Target, a glutaredoxin domain-containing protein: MLKLPIIKIYGANRCHKTQYYIHYFKSRNINFQFYDVEENEFYADELRNLYENRKLNFPTIVIGTKRLRNPKETEIGKELQKLTEK

Starting binder, a nanobody numbered sequentially along its chain: EVQLQESGGGLVQAGGSLRLSCAASGSDLSDHFVGWYRQAPGKQREVVAVIAEGDSIFYVDSVKGRFTISRDNAKNTVYLQMNSLKPEDTAVYYCNVDDDDDDSDFEWGKGTLVTVSS

Structure prediction before any mutation:
């Protein structure tokens, strides 16, 4: 199976860490979808359903099947590297 | 509870420099994303610069090459060195930290005013 999965960012425009990751992916020409959970309750509920405690921790970044809750940049780099090695 | 205090603002002529400080008490900044924001009169607060855990850095295009964000973990302080200041940099500058909780309990500080005269 050879394809790059869709990358999803659940977060808020006001959040500097969310903004950091938006620019992180843009600057690397990596496609992603941004879901503003403060402006859209549907996306807030989606994020709540990803975790048993139902907390809205942002940013939450989904890369393929991996869900990264408030990740460090090195965690993101590792997951991107795994995708290119596949 | 984290308490953030911005300082270092003032009146400066275009082309000048200022160094802003973001000092924290109640929590350690060293393992957090710290962002500088600014809010000009009549405009929304915007992100200016971000320093990540491990000290990776992001700047918005309008300040790239002129502003430098840095961290001094011994002093639990994040700095914003602002060089080549322009009148459009005039704003109240705020710092804030990343939040593990979605409740949006962030309390913005008073900020520090930067006024750049032409």
């Amino acid at each position: 199976m050879l394809k790059l999965p869709i990358i999803k960012i659940y977060g808020a425009n006001r959040c500097h860490k969310t903004q950091y990751y938006i620019h992180y992916f843009k600057s690397r020409n990596i496609n992603f979808q941004f879901y503003d959970v403060e402006e859209n309750e549907f996306y807030a509920d989606e994020l709540r359903n990803l975790y048993e405690n139902r907390k809205l921790n942002f940013p939450t970044i989904v890369i393929g099947t991996k869900r990264l809750r408030n990740p460090k940049e090195t965690e993101i780099g590792k997951e991107l590297q795994k995708l290119t090695e596949k | 509870e984290v308490q953030l205090q911005e300082s270092g603002g003032g009146l400066v002529q275009a082309g000048g420099s200022l160094r802003l400080s973001c000092a924290a008490s109640g929590s350690d900044l060293s393992d957090h994303f710290v962002g500088w924001y600014r809010q000009a009169p009549g405009k929304q607060r915007e992100v200016v610069a971000v320093i990540a855990e491990g000290d990776s850095i992001f700047y918005v295009d309008s300040v790239k090459g002129r502003f430098t964000i840095s961290r001094d973990n011994a002093k639990n302080t994040v700095y914003l060195q602002m060089n080549s200041l322009k009148p459009e940099d005039t704003a109240v500058y705020y710092c804030n930290v990343d939040d593990d909780d979605d409740d949006s309990d962030f309390e913005w500080g008073k900020g520090t005013l930067v006024t750049v005269s032409s």

The site spans the target's helical residues H16, K17, Q19, Y20, Y21, H23, E73 and T74, strand residue R69, and loops that include R14, C15, K55 to F58 and N70 to K72. All structures and binding effects here are computed, not measured. Each mutant is built on the best design so far, called the working design.

## Mutant 1

Binder F58, in CDR2, rests against target Y20 and H23. What does F58N do?

The mutant ranks worse, with no reliable binding pose. A small amide probably cannot replace the ring's broad contact.

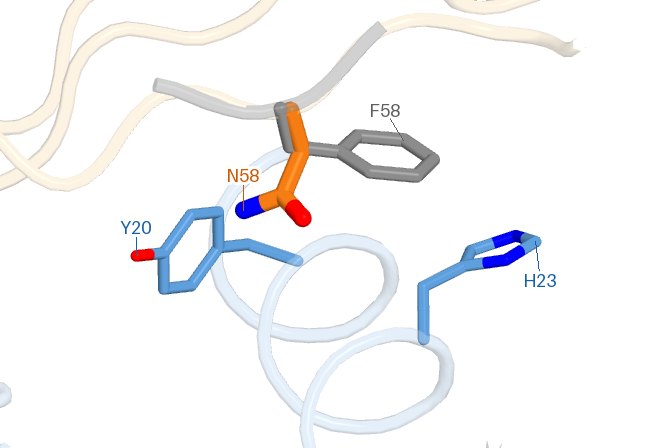
F58N beside target Y20 and H23, with the old side chain gray, the new one orange and target residues blue. Only one of the repeated predictions is pictured each time, with dashes for its possible hydrogen bonds; the discussion ignores those that don't recur across predictions.

## Mutant 2

In CDR1, F33 lies against target K17, Y20 and Y21, while G35 grazes target H16. How does F33Y/G35Y fare?

Predicted affinity falls, and the model cannot place the binder confidently. Crowding is plausible, though either substitution could be responsible.

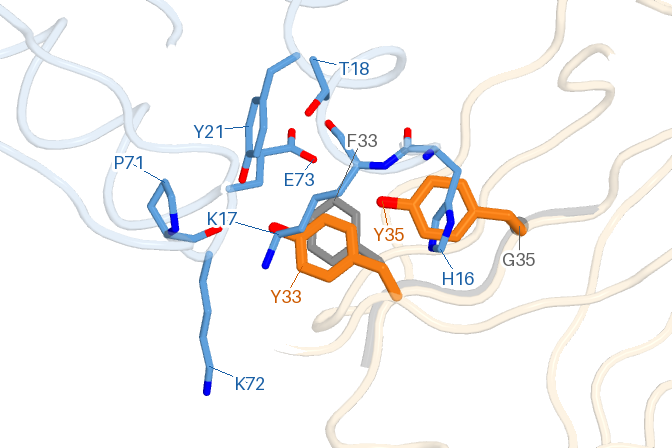
F33Y/G35Y near target H16, K17 and Y21.

## Mutant 3

I57, in CDR2, only brushes target Y20. Does I57Y matter?

The ranking is about the same, so I57 stays. Tyrosine makes equally little contact, suggesting a peripheral position, although binder S56 loses its hydrogen bond to target E73.

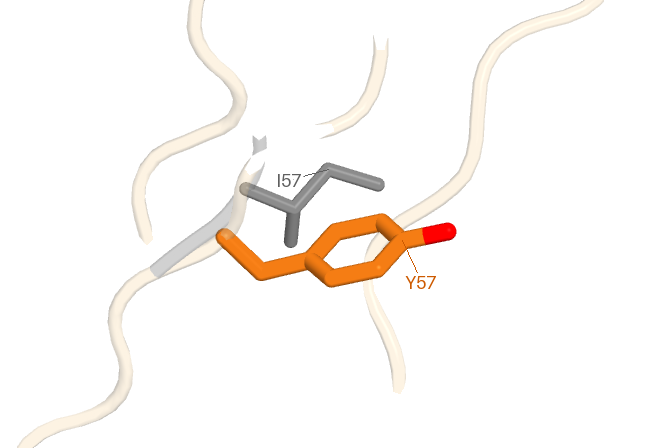
I57Y, with no target residue close enough to draw.

## Mutant 4

V50, in CDR2, contacts target H16 and Y20, and D102, in CDR3, skims target K55 and N57. What follows from V50P/D102E?

The modelled interface deteriorates, leaving no dependable pose. Proline may distort the backbone, but its effect is not isolated.

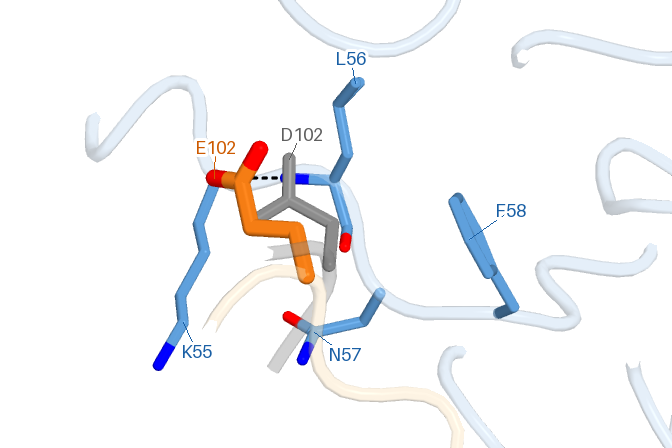
D102E near target K55, L56, N57 and F58.

## Mutant 5

Binder F58 meets target Y20 and H23, while D101, in CDR3, lightly touches target L56 and N57. What about F58A/D101E?

This mutant is less likely to bind, by the model, and its placement is uncertain. Losing the ring is the likelier cause, given F58N.

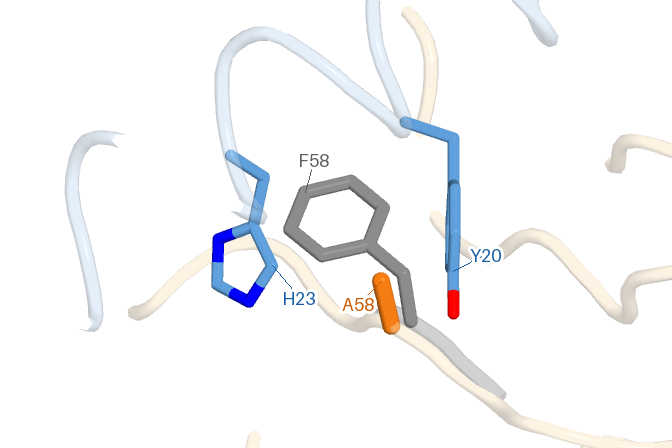
F58A beside target Y20 and H23.

## Mutant 6

F33 covers target K17, Y20 and Y21, G35 grazes target H16, and D100, in CDR3, has no lasting contact. How does F33D/G35H/D100H compare?

It ranks worse, and no convincing complex emerges. Burying a charge at 33 or adding bulk at 35 could each explain this.

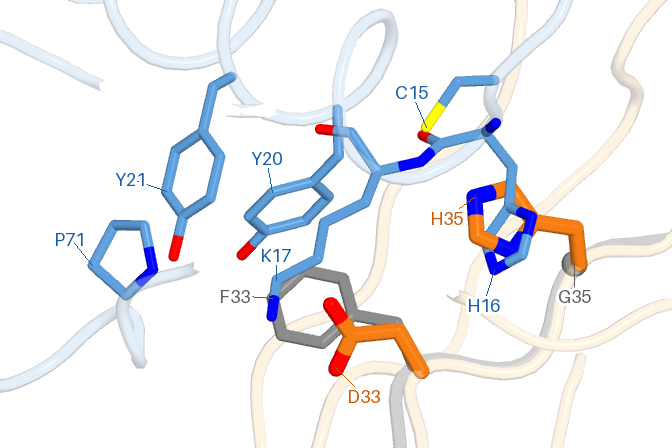
F33D/G35H near target H16, K17, Y20 and Y21.

## Mutant 7

N96, in CDR3, makes marginal contact with target H16. What happens with N96Y?

The modelled interaction gets weaker and the pose becomes unreliable. There may be too little room here for a ring.

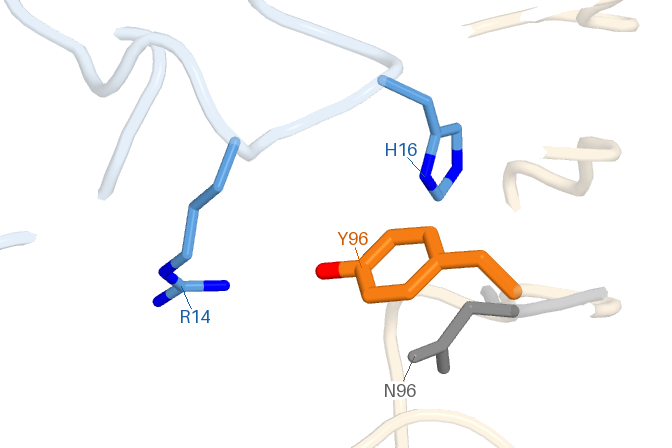
N96Y near target R14 and H16.

## Mutant 8

D102 skims target K55 and N57. What is the effect of D102Y?

Predicted affinity rises, and this becomes the working design. Y102 makes a backbone hydrogen bond to target N57. Since backbone bonds need no particular side chain, tyrosine may help by changing how the loop sits.

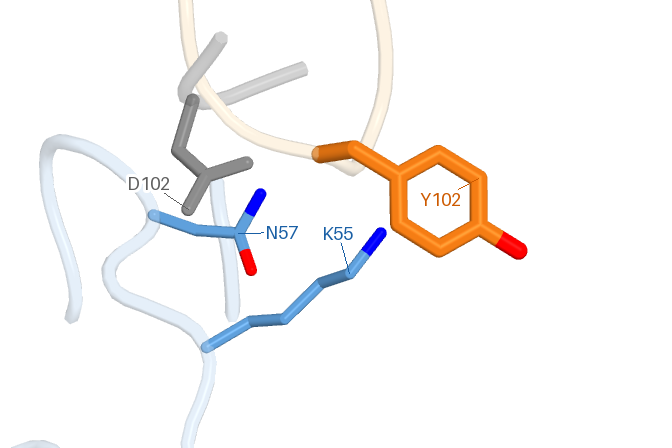
D102Y beside target K55 and N57.

## Mutant 9

G35 just reaches target H16. How does G35N fare?

It ranks far worse, without a trustworthy pose. Every larger residue tried here accompanies a decline, suggesting that glycine leaves space the target histidine needs.

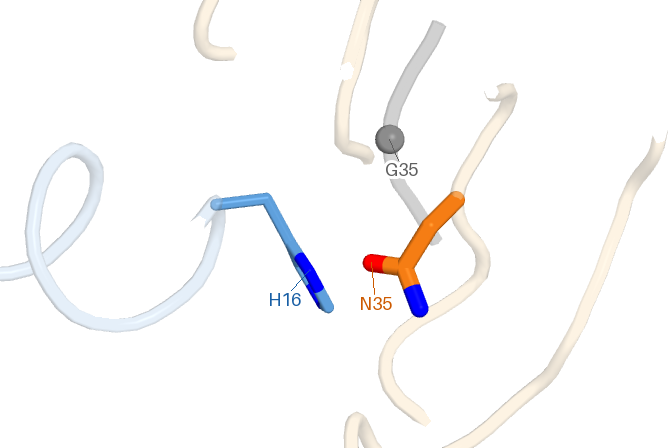
G35N beside target H16.

## Mutant 10

F33 contacts target K17, Y20 and Y21 and has a backbone hydrogen bond to H16. S56, in CDR2, touches target Y20 and hydrogen-bonds to E73. D98, in CDR3, forms a salt bridge with target K17. What does F33M/S56N/D98K do?

The modelled interface improves, and all three substitutions carry forward. M33 keeps the old contacts and also packs against target H16, while N56 preserves those of serine. K98 gives up the salt bridge and only grazes target H16 and K17, and binder E53 loses touch with target K72. Flexible methionine may fit more closely, but no single substitution can take the credit.

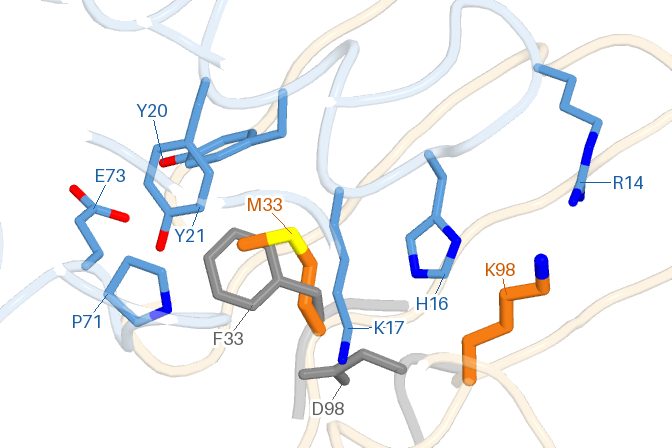
F33M/D98K near target H16, K17, Y20 and Y21.

## Mutant 11

M33 nestles among target H16, K17, Y20 and Y21, and Y102 now leans on target K55 and N57. What comes of M33N/Y102R?

Predicted affinity falls sharply, with no settled pose. Asparagine removes nonpolar surface and arginine brings positive charge near a lysine, and either might be costly.

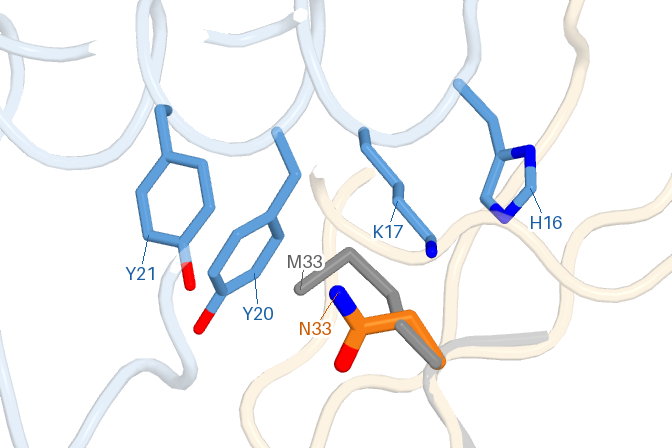
M33N near target H16, K17, Y20 and Y21.

## Mutant 12

N56 touches target Y20 and hydrogen-bonds to E73, whereas D103, in CDR3, has no consistent partner. How does N56D/D103W compare?

The mutant is much less likely to bind, by the model, which finds no reliable placement. Aspartate would replace a hydrogen-bond donor with a charge that repels target E73, though tryptophan's bulk may also contribute.

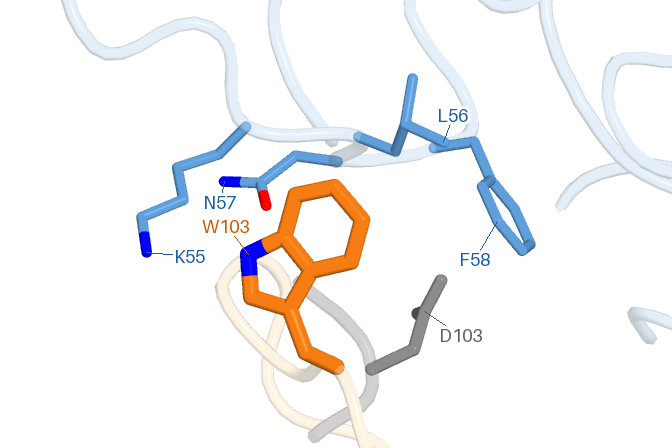
D103W near target K55, L56, N57 and F58.

## Mutant 13

V34, in CDR1, brushes target H16, and D100 now brushes target N57. What does V34I/D100L change?

It ranks far worse and lacks a credible pose. Such faint original contacts do not explain the drop.

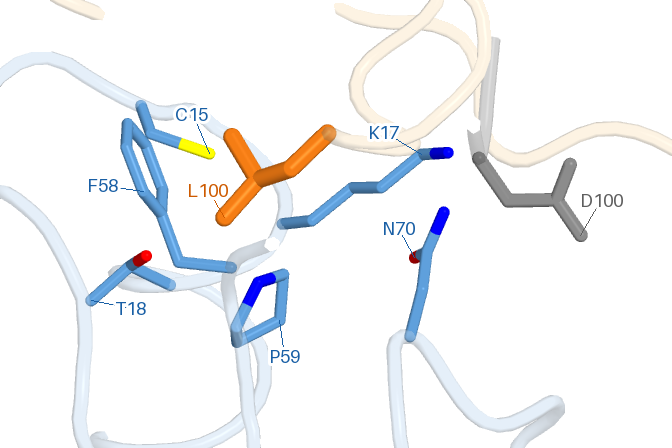
D100L near target K17, F58 and N70.

## Mutant 14

K98 grazes target H16 and K17, while D103 has no stable contact. What happens with K98I/D103G?

The modelled interaction gets much weaker, and the pose is uncertain. The contacts offer little explanation, though a branched side chain or a more flexible backbone could reshape CDR3.

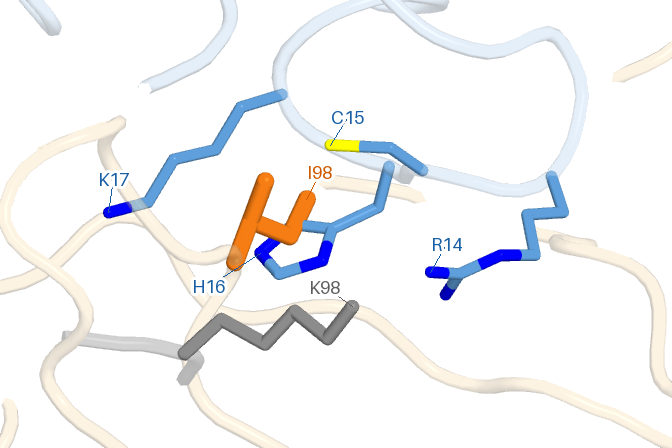
K98I near target R14, C15, H16 and K17.

## Mutant 15

A52, in CDR2, sits against target Y20. What is the effect of A52S?

The mutant ranks better and becomes the working design. S52 keeps that contact and adds a hydrogen bond to target E73, a likely benefit of a hydroxyl that takes little space. Elsewhere, binder V47 reaches target Q19 and K98 reaches target C15, although binder E53 approaches the like-charged E73.

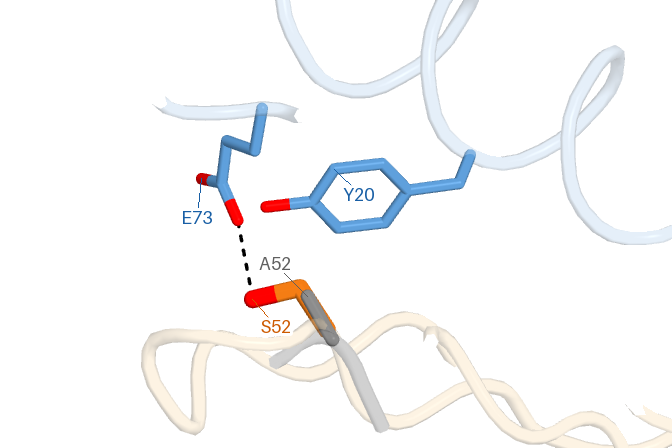
A52S beside target Y20 and E73.

## Mutant 16

Binder F58 now contacts target Q19 and H23. In CDR3, Y102 lies against target K55 and R69, and F106 against target R14 and C15. How does F58L/Y102D/F106E fare?

The modelled interface deteriorates. L58 still touches target Q19, Y20 and H23, but D102 and E106 hold no steady contacts. The pose shifts, so that binder D99 and D101 gain backbone hydrogen bonds while K98 loses its hold on target C15, K17 and F58. These acids apparently cannot replace the CDR3 rings, even near basic residues, though leucine may share the blame.

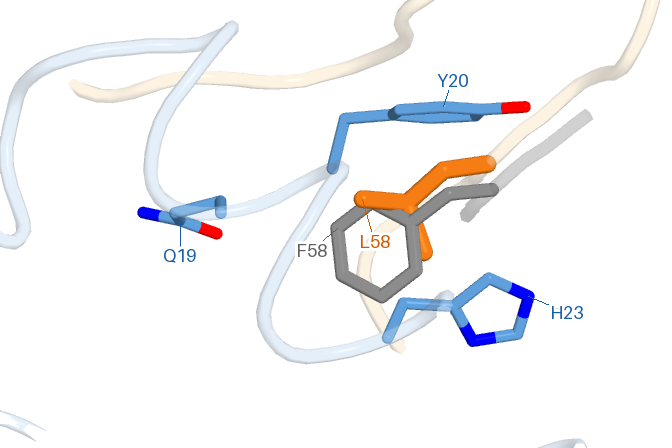
F58L beside target Q19, Y20 and H23.

## Mutant 17

G54, in CDR2, skims target E73, and binder F58 rests on target Q19 and H23. What follows from G54L/F58Y?

Predicted affinity rises, and both substitutions join the working design. L54 packs against target E73 and T74, while Y58 keeps the H23 contact and hydrogen-bonds to Q19. Either gain could outweigh the lost hydrogen bond between binder D100 and target N70. Unlike the earlier replacements at 58, tyrosine retains an aromatic ring.

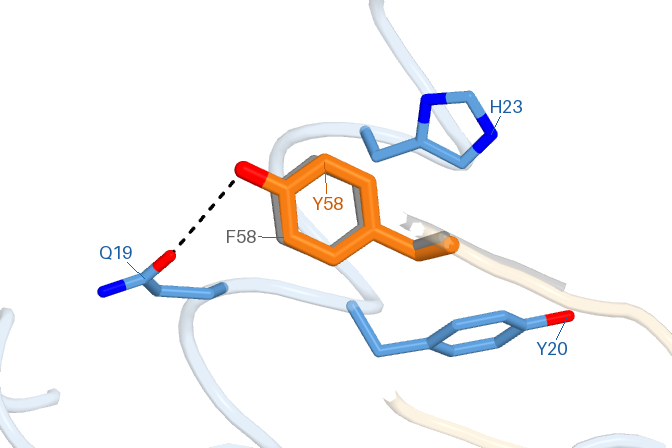
F58Y beside target Q19, Y20 and H23.

## Mutant 18

V34 brushes target H16, and F106 lies against target R14 and C15. What does V34A/F106A do?

It ranks far worse. A34 still brushes H16, but A106 has no lasting contact. Binder M33, V47 and E53 lose packing on target H16, Q19 and K72 respectively, although D99 gains a salt bridge to target K17. The missing ring is the visible suspect, but shrinking V34 could also loosen the nanobody's core.

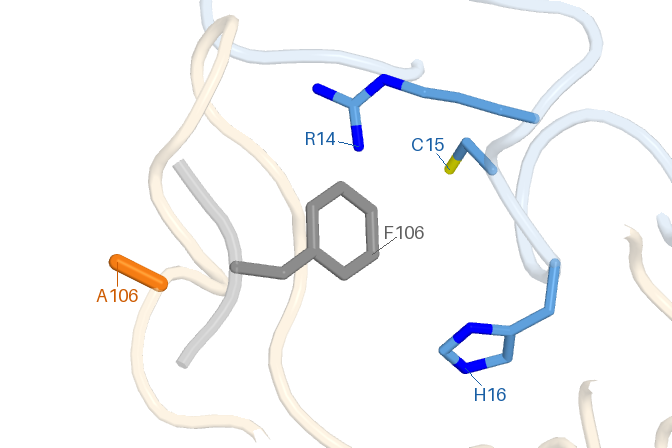
F106A near target R14, C15 and H16.

## Mutant 19

S52 touches target Y20 and hydrogen-bonds to E73, while L54 contacts target E73 and T74. How does S52Y/L54F compare?

The modelled interaction gets much weaker, with no dependable pose. The rings may crowd a spot that accommodates alanine or serine at 52, though their effects are not separated.

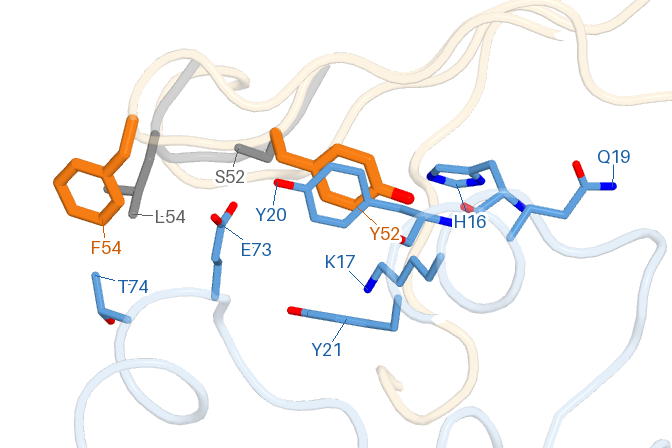
S52Y/L54F near target Y20, E73 and T74.

## What the target wants

The best design is mutant 17, which carries F33M/A52S/G54L/S56N/F58Y/D98K/D102Y. It ranks far better than the start and has a confidently predicted interface.

Final sequence: EVQLQESGGGLVQAGGSLRLSCAASGSDLSDHMVGWYRQAPGKQREVVAVISELDNIYYVDSVKGRFTISRDNAKNTVYLQMNSLKPEDTAVYYCNVKDDDYDSDFEWGKGTLVTVSS

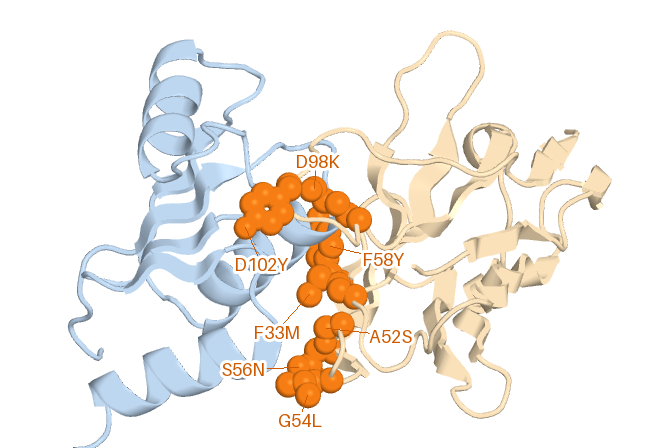
The final complex, with the target pale blue, the binder pale orange and side chains that differ from the start as orange spheres.

The predictions favor nonpolar packing around target H16, K17, Y20 and Y21, supplied by binder M33, V47 and V50, with framework Y37 hydrogen-bonding to H16 and glycine at 35 apparently leaving room. Around target E73, they favor small neutral hydrogen-bond donors at binder 52 and 56, with leucine at 54 reaching T74. Binder 58 does best with an aromatic ring against target H23, and tyrosine there also bonds to Q19.

In CDR3, the favored design places Y102 and D101 against target R69, F106 against target R14 and C15, and K98 by target C15, K17 and F58.

The clearest things to avoid, by the model, are a larger residue at binder 35, tyrosine at 96 and a small polar residue at 58. Evidence from combined substitutions also argues, less firmly, against short polar residues at 33, proline at 50, bulk at 52, an acid at 56 and removing the rings at 102 and 106.